# Nanobody mutations at the interface with UPF0235 protein KGY41_05715

The target is UPF0235 protein KGY41_05715 from Desulfovermiculus: MYKADQCIQPQSQGCQIRIWVQPGAKKTELAGLYQGCIKVRLKAPPVDNKANRELVAFLAHTLGLKPRHIRLTSGQNSRKKIFHIQMDAQPDVSSLRRALCP

The starting nanobody, numbered sequentially like the target, is: QVQLQESGGGLVQAGGSLRLSCAASERLSNSYSVGWFRQAPGREREFLAQITWRLGIKYYAESVKDRTTISRDNAKNTVYLEMNNLNADDTGIYFCAAIKSGIGFKPSEFDYWGQGTQVTVSS

In silico complex, binder last:
């Protein structure tokens, strides 16, 4: 039994989000859950910097944020990535989980 | 072009609750976010809550998150704000506001504003 709430952790002024990346896809999209992470199929090739930038842009668009509010904190060279989302308000974790883990 | 109209304001007893509505004049595209601000006399407009139209992601000001709920009804093109356990400091004009794309937290970031609805909390 897998729990979606393990992939999103509230923090002071934002949250932490765990992502599993499947690179080389035809389009970038949310793809459910995988091993405690939000799975994202990523269009960008598996080049470290490009894939990370595309993922940040995708998350920013999905959350309604600007890319500068999204910081990769772990997994620069890994499919499992951890992001910190910095913002001046508290995201509602339940609504965020529902949006990111349809 | 988008017009926002608040309703549900008025006199409320301390300890009570308010429920405000914000009706948009037309269906909002998926890029929109809608939020609520309030302005107490002599104070600047204060962000309260915001909901994104496409995914329904909710954001709250820390000061009110434990007693405030924002929601939307897509069929009615309407956003709601509910706040419980009111006190005198909650008195003010409550504004609905919208951003055409993305989210924001400062009044200057919002593109459309309603006229505001007065909420007065009495003892």
């Amino acid at each position: 039994m897998y729990k979606a709430d393990q992939c999103i952790q509230p923090q002071s002024q934002g949250c932490q989000i765990r992502i599993w990346v499947q690179p080389g896809a035809k389009k970038t999209e949310l793809a459910g859950l995988y091993q405690g992470c939000i799975k994202v199929r990523l269009k960008a090739p598996p080049v470290d910097n490009k894939a990370n930038r595309e993922l940040v842009a995708f998350l920013a668009h999905t959350l309604g944020l600007k890319p500068r509010h999204i910081r990769l904190t772990s997994g620069q060279n890994s499919r499992k990535k951890i992001f910190h989302i910095q913002m001046d308000a508290q995201p509602d974790v339940s609504s965020l989980r529902r949006a990111l883990c349809p | 072009q988008v017009q926002l109209q608040e309703s549900g304001g008025g006199l409320v007893q301390a300890g009570g609750s308010l429920r405000l509505s914000c009706a948009a004049s037309e269906r909002l595209s998926n890029s929109y976010s809608v939020g609520w601000f309030r302005q107490a006399p002599g104070r600047e407009r204060e962000f309260l809550a915001q909901i994104t139209w496409r995914l329904g992601i909710k954001y709250y000001a820390e000061s009110v998150k434990d007693r405030t709920t924002i929601s939307r009804d897509n069929a009615k093109n309407t956003v709601y704000l509910e706040m419980n356990n009111l006190n005198a400091d909650d008195t003010g004009i409550y504004f609905c506001a919208a951003i055409k794309s993305g989210i924001g937290f400062k009044p200057s970031e919002f593109d459309y504003w309603g006229q505001g609805t007065q909420v007065t909390v009495s003892s």

All structures and changes in binding here come from computation, not measurement.

## CDR2 and the target's helices

The first variant is Arg54Leu/Tyr59Ser, in the binder's CDR2. Arg54 only grazes target His61 and Thr62, while Tyr59 hydrogen-bonds to the backbone of target Leu63 and rests against Met87 and Pro91. The modelled interface deteriorates. Leu54 finds no lasting contact, Ser59 merely skims the target's Ala89 to Asp92 loop, and binder Tyr60 loses its packing against Asp92. The missing ring is a plausible cause, though the two mutations are not separated.

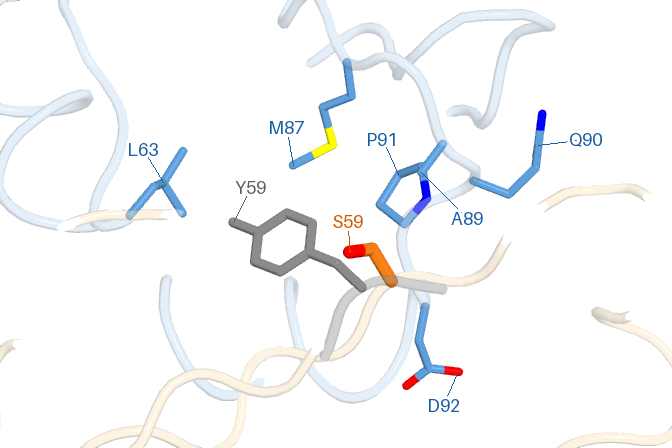
Tyr59Ser, with the old side chain in gray, the new one in orange, and target residues including Leu63, Met87 and Pro91 in blue. Dashes in these pictures mark polar contacts in a single prediction; a bond that most other predictions lack is treated as absent in the text.

Ile57Asp/Tyr59Leu changes the same tyrosine along with binder Ile57, which sits against target Leu63, Leu96 and Ala99. The calculation strongly disfavors the pair and yields no reliable binding geometry. Probably a carboxylate is costly to bury in that nonpolar patch, and leucine cannot supply the tyrosine's hydrogen bond.

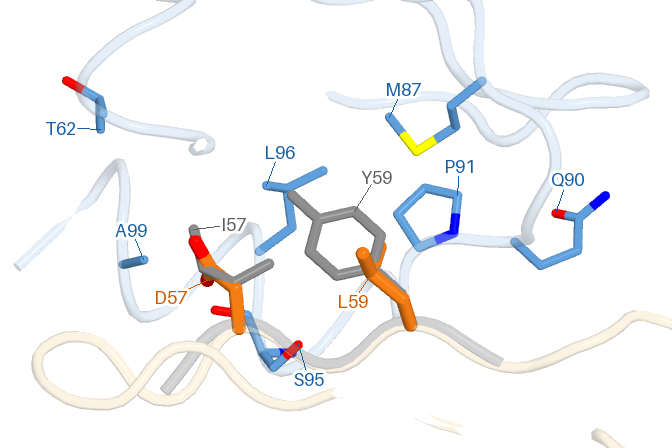
Ile57Asp/Tyr59Leu overlaid on the parent's pose, near target Met87, Pro91, Leu96 and Ala99.

Arg54Thr/Leu55Trp replaces the lightly engaged arginine and its binder neighbor Leu55, which touches target Thr62 and Ala99. This variant is far inferior by the score. Thr54 has no stable partner, and Trp55 keeps Thr62 but loses Ala99. The indole may be too bulky for this spot, although the change at position 54 could also contribute.

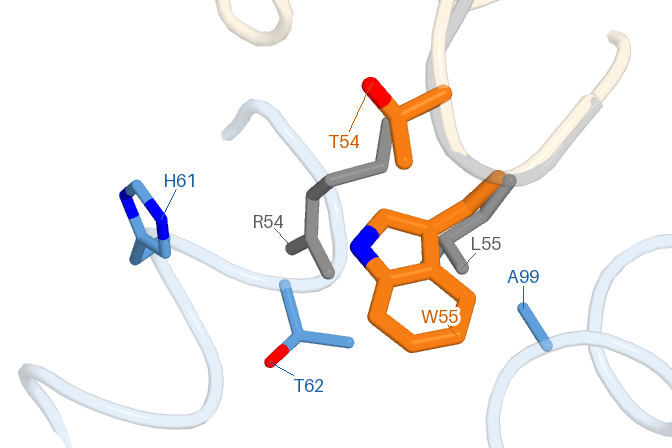
Arg54Thr/Leu55Trp beside target His61, Thr62 and Ala99.

Tyr59Glu alters only the binder tyrosine that links target Leu63 with Met87 and Pro91. The modelled interface deteriorates sharply, and the nanobody can no longer be placed with confidence. Glutamate puts a charge where a ring lay against nonpolar side chains, which suggests that the site needs tyrosine's combination of a flat hydrophobic face and a hydroxyl.

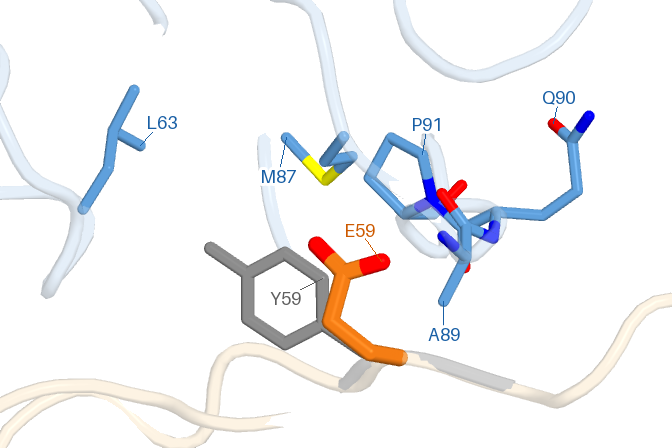
Tyr59Glu superimposed on the parent's pose, with target Leu63, Met87 and Pro91.

## CDR1 and the surface around target Gly64

Val34Met changes a CDR1 residue that has no consistent contact with the target. The score is essentially unchanged, and the starting design remains the parent sequence. Methionine makes no steady contact either, which probably explains the indifference.

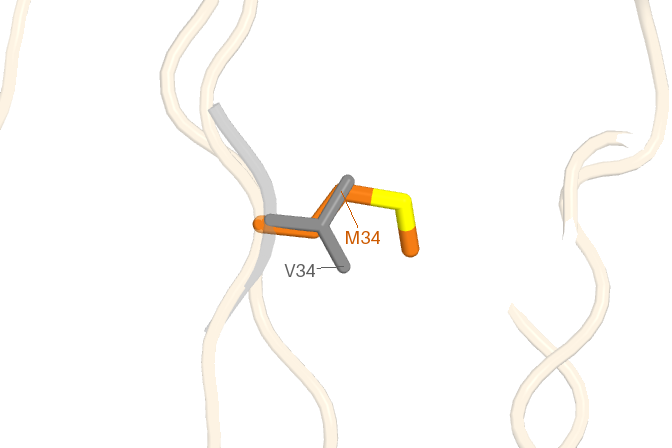
Val34Met, with no target residue near enough to draw.

In CDR3, Gly102Asp adds a side chain where the binder just brushes target Gly64. The calculation has no real preference, so glycine stays. Asp102 does lie against target Lys66 and form a salt bridge with it, but the cost of desolvating the charges or giving up glycine's flexibility may cancel the benefit.

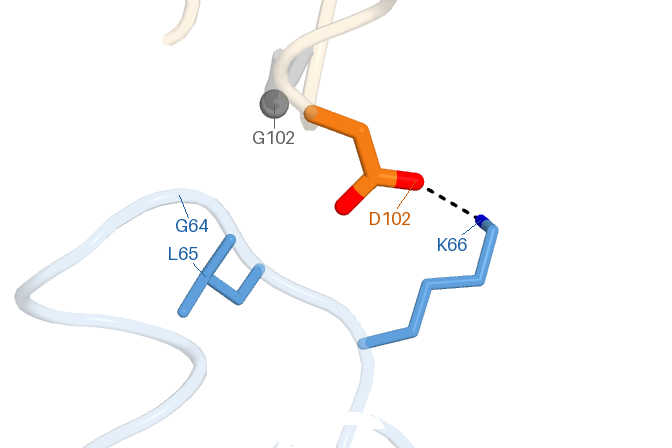
Gly102Asp next to target Gly64, Leu65 and Lys66.

Thr52Tyr enlarges a CDR2 residue that scarcely reaches target Leu63. The modelled interface improves, and this variant becomes the parent sequence. Tyr52 lies across target Thr62, Leu63 and Gly64 and hydrogen-bonds to the backbone of His61. Binder Arg54 now also packs against His61 and hydrogen-bonds to it. The longer side chain seems to span a gap that threonine leaves open.

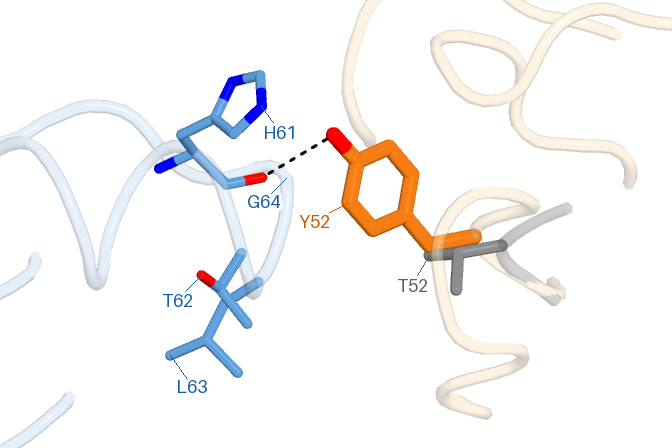
Thr52Tyr alongside target His61, Thr62, Leu63 and Gly64.

Ile103Val trims a CDR3 residue that pairs backbone to backbone with target Gly64 and leans on Gly64 and Leu65. The calculation favors it, and it joins the parent sequence. Val103 preserves those contacts, while binder Phe105 gains one with target Leu65. Removing a methyl group may let the loop settle more snugly.

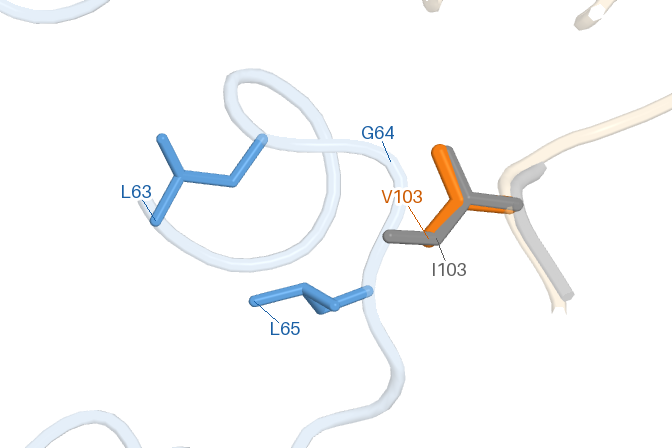
Ile103Val with target Leu63, Gly64 and Leu65.

Ile57Val/Gly102Lys shortens the binder isoleucine on target Leu63, Leu96 and Ala99, and replaces the glycine near target Gly64. The pair is inferior by the score. Val57 retains only Leu96, and Lys102 hardly meets Gly64, although binder Tyr59 picks up target Leu65. Either thinner packing or a positive charge near target Lys66 could be responsible.

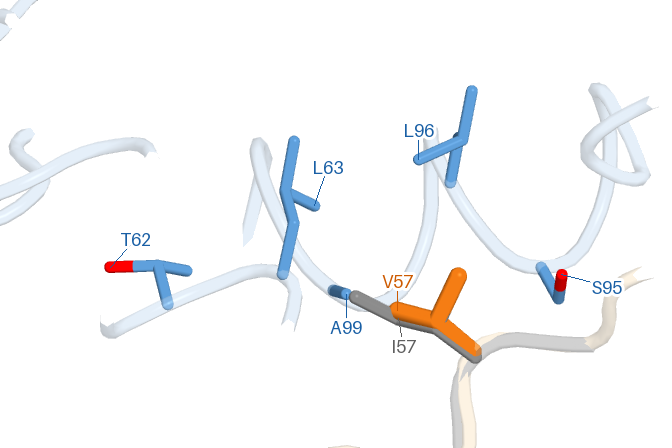
Ile57Val facing target Leu63, Leu96 and Ala99.

Gly102Leu puts a hydrophobic side chain on that same binder position at the edge of target Gly64. The modelled interface deteriorates, even though Leu102 gains contact with target Lys66. The contacts alone do not explain this. Perhaps replacing glycine strains the loop, a cost that aspartate's salt bridge offsets and leucine's packing does not.

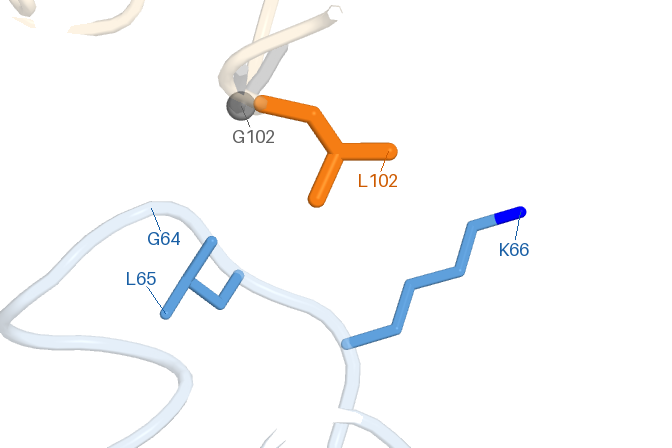
Gly102Leu near target Gly64, Leu65 and Lys66.

## Around target Thr62 and Asp92

Leu55Asn/Ser101Gly changes binder Leu55, which in this parent rests only on target Ala99, and CDR3 Ser101, which has no steady target contact. The variant is superior by the score, and both mutations are carried forward. Asn55 keeps Ala99 and adds a hydrogen bond to the backbone of target Thr62, while Gly101 has no partner. That bond is an attractive explanation, but glycine could also help by relaxing CDR3.

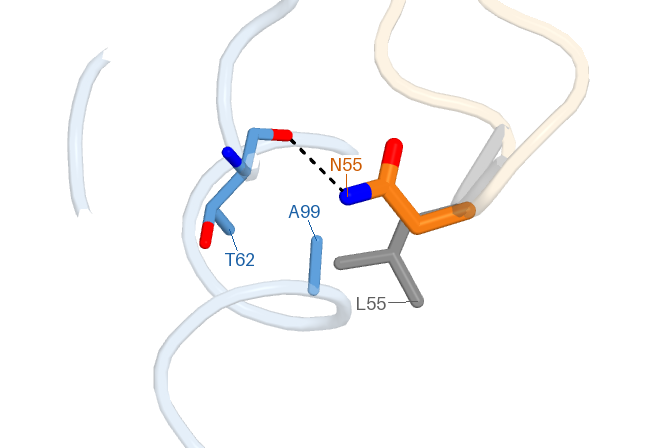
Leu55Asn with target Thr62 and Ala99.

Tyr52Asp/Ile57Gln replaces the binder ring covering target His61 to Gly64 and the isoleucine on target Leu63, Leu96 and Ala99. It is heavily disfavored by the calculation, and no trustworthy pose emerges. Polar side chains at both sites presumably strip away much of the nonpolar cover over Leu63.

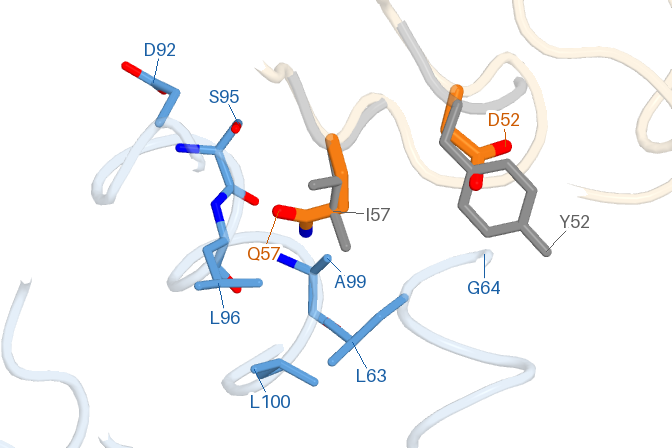
Tyr52Asp/Ile57Gln laid onto the parent's pose, near target Leu63, Gly64, Leu96 and Ala99.

Tyr52Thr/Ile99Thr returns that tyrosine to threonine and changes binder Ile99, a CDR3 residue without a regular target contact. The modelled interface deteriorates badly. Thr52 only skims target Leu63 and Gly64, and Thr99 remains unengaged. Binder Val103 loses its packing on target Gly64, as does binder Phe105 on target Leu65. These losses apparently outweigh a new salt bridge between binder Glu109 and target Arg68.

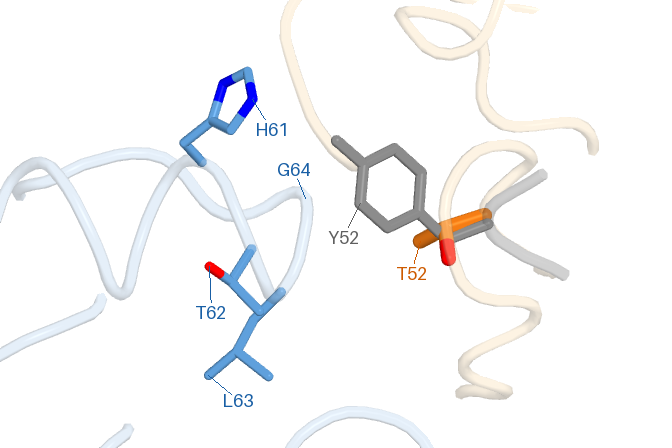
Tyr52Thr beside target His61, Thr62, Leu63 and Gly64.

Lys58Arg concerns a CDR2 residue whose backbone hydrogen-bonds to target Asp92 and Ser95. It also rests against Ser95, with its charge close to the like charge of target Arg98. The variant scores about level with the parent and is not kept. Arg58 preserves the bonds and adds packing and a salt bridge with Asp92, so the backbone contacts that both residues share may be what matters most.

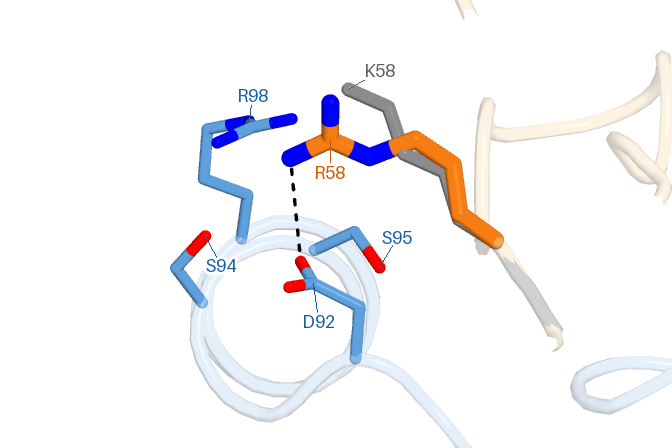
Lys58Arg among target Asp92, Ser94, Ser95 and Arg98.

Tyr52Thr/Ile57Val shrinks two binder side chains that meet target Leu63, the first also reaching His61, Thr62 and Gly64, the second Leu96 and Ala99. The calculation disfavors it. Thr52 makes only glancing contact, Val57 holds Leu63 and Leu96 but not Ala99, and binder Phe105 comes off target Leu65. Looser packing around Leu63 is the likely cost.

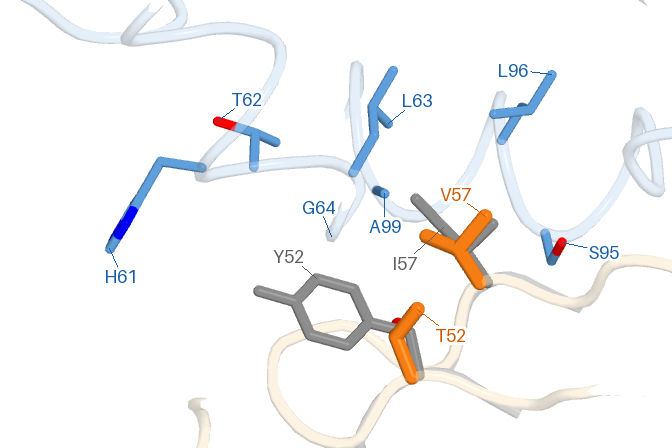
Tyr52Thr/Ile57Val with target His61 through Gly64, Leu96 and Ala99.

Tyr52Thr alone isolates the binder ring and its bond to the target His61 backbone. The result is far inferior by the score. Thr52 scarcely contacts target Leu63, and binder Arg54 no longer rests on His61, supporting the idea that tyrosine anchors this edge. The contacts leave it unclear why the penalty is milder alongside Ile57Val.

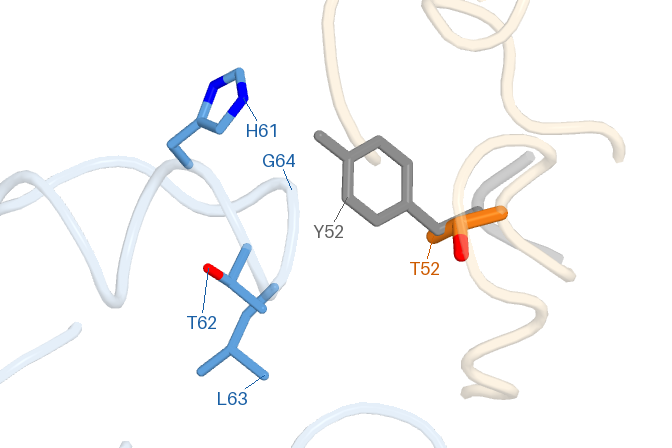
Tyr52Thr opposite target His61, Thr62, Leu63 and Gly64.

## Target Leu65, Met87 and Leu96

Val103Thr swaps a methyl for a hydroxyl on the CDR3 residue touching target Gly64 and Leu65. The modelled interface is about as good as before, and valine stays. Thr103 keeps the backbone pairing and adds a side-chain hydrogen bond to the Gly64 backbone, but gives up Leu65. The polar gain and the nonpolar loss appear to balance.

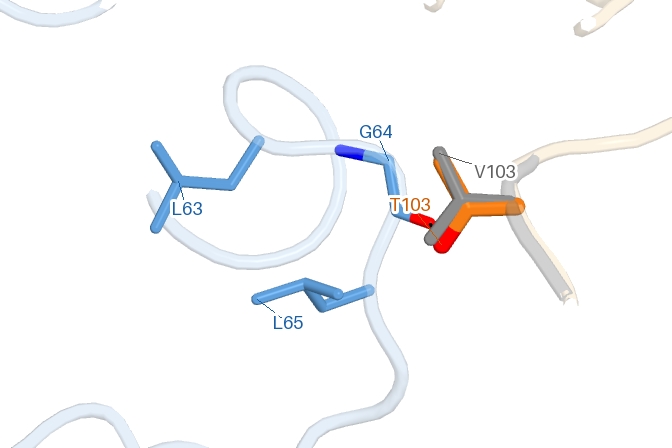
Val103Thr by target Leu63, Gly64 and Leu65.

Phe105His changes the CDR3 ring that lies on target Leu65, Met87 and Ala89. It is disfavored by the calculation. His105 instead contacts and hydrogen-bonds to target Asp88, and binder Val103 also loses Leu65. A polar contact is probably poor compensation for leaving this hydrophobic cluster.

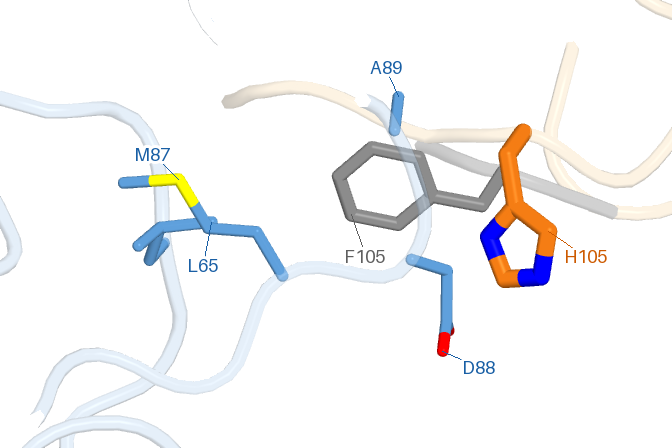
Phe105His with target Leu65, Met87, Asp88 and Ala89.

Ile57Val by itself removes a methyl from the binder side chain on target Leu63, Leu96 and Ala99. The score barely moves, and isoleucine is retained. Val57 touches only Leu96, while binder Tyr59 gains target Leu65, possibly in compensation. This tolerance hints that lysine was the liability in Ile57Val/Gly102Lys, although the parent sequence has changed since then.

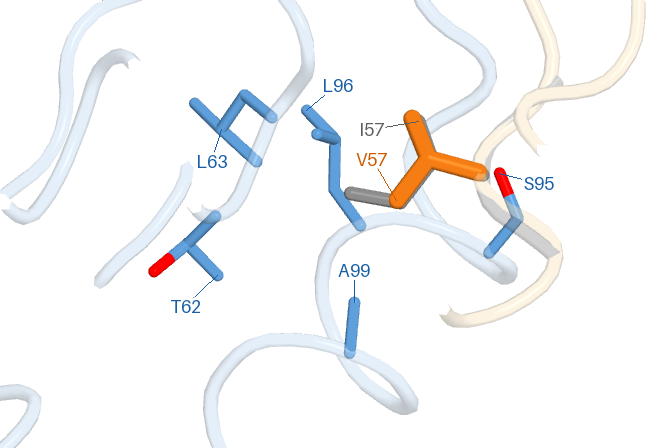
Ile57Val near target Thr62, Leu63, Leu96 and Ala99.

## The interface as a whole

The best design carries Thr52Tyr/Leu55Asn/Ser101Gly/Ile103Val. It is far superior to the start by the score, and its interface is predicted with confidence.

Its sequence is: QVQLQESGGGLVQAGGSLRLSCAASERLSNSYSVGWFRQAPGREREFLAQIYWRNGIKYYAESVKDRTTISRDNAKNTVYLEMNNLNADDTGIYFCAAIKGGVGFKPSEFDYWGQGTQVTVSS

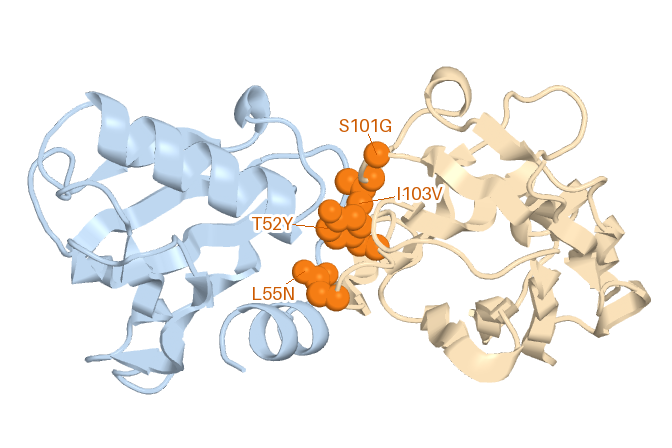
The final complex, with the target in pale blue, the binder in pale orange and the side chains that differ from the start as orange spheres.

The predictions favor a binder that covers the target's nonpolar side chains while hydrogen-bonding to the backbone beside them. CDR2 does most of this. Tyrosines at binder positions 52 and 59 combine ring packing with bonds to the backbone of target His61 and Leu63, respectively. Position 57 suits a branched hydrophobic residue, isoleucine or valine, facing target Leu96. Asparagine at 55, favored together with glycine at 101, reaches the target Thr62 backbone. The backbones of binder residues 58 and 60 pair with target Asp92 and Gln90, and either lysine or arginine serves at 58.

In CDR3, the calculation prefers a compact valine or threonine at 103 against target Gly64, and phenylalanine at 105 on target Leu65, Met87 and Ala89. Glycine or aspartate is acceptable at 102.

The predictions argue against smaller or acidic replacements for either tyrosine, histidine at 105 and leucine at 102. Polar residues at 57, tryptophan at 55 and lysine at 102 are also suspect, though they appear only in double mutants. Added salt bridges bring no clear gain in predicted binding, whereas close packing paired with hydrogen bonds to the target's backbone does.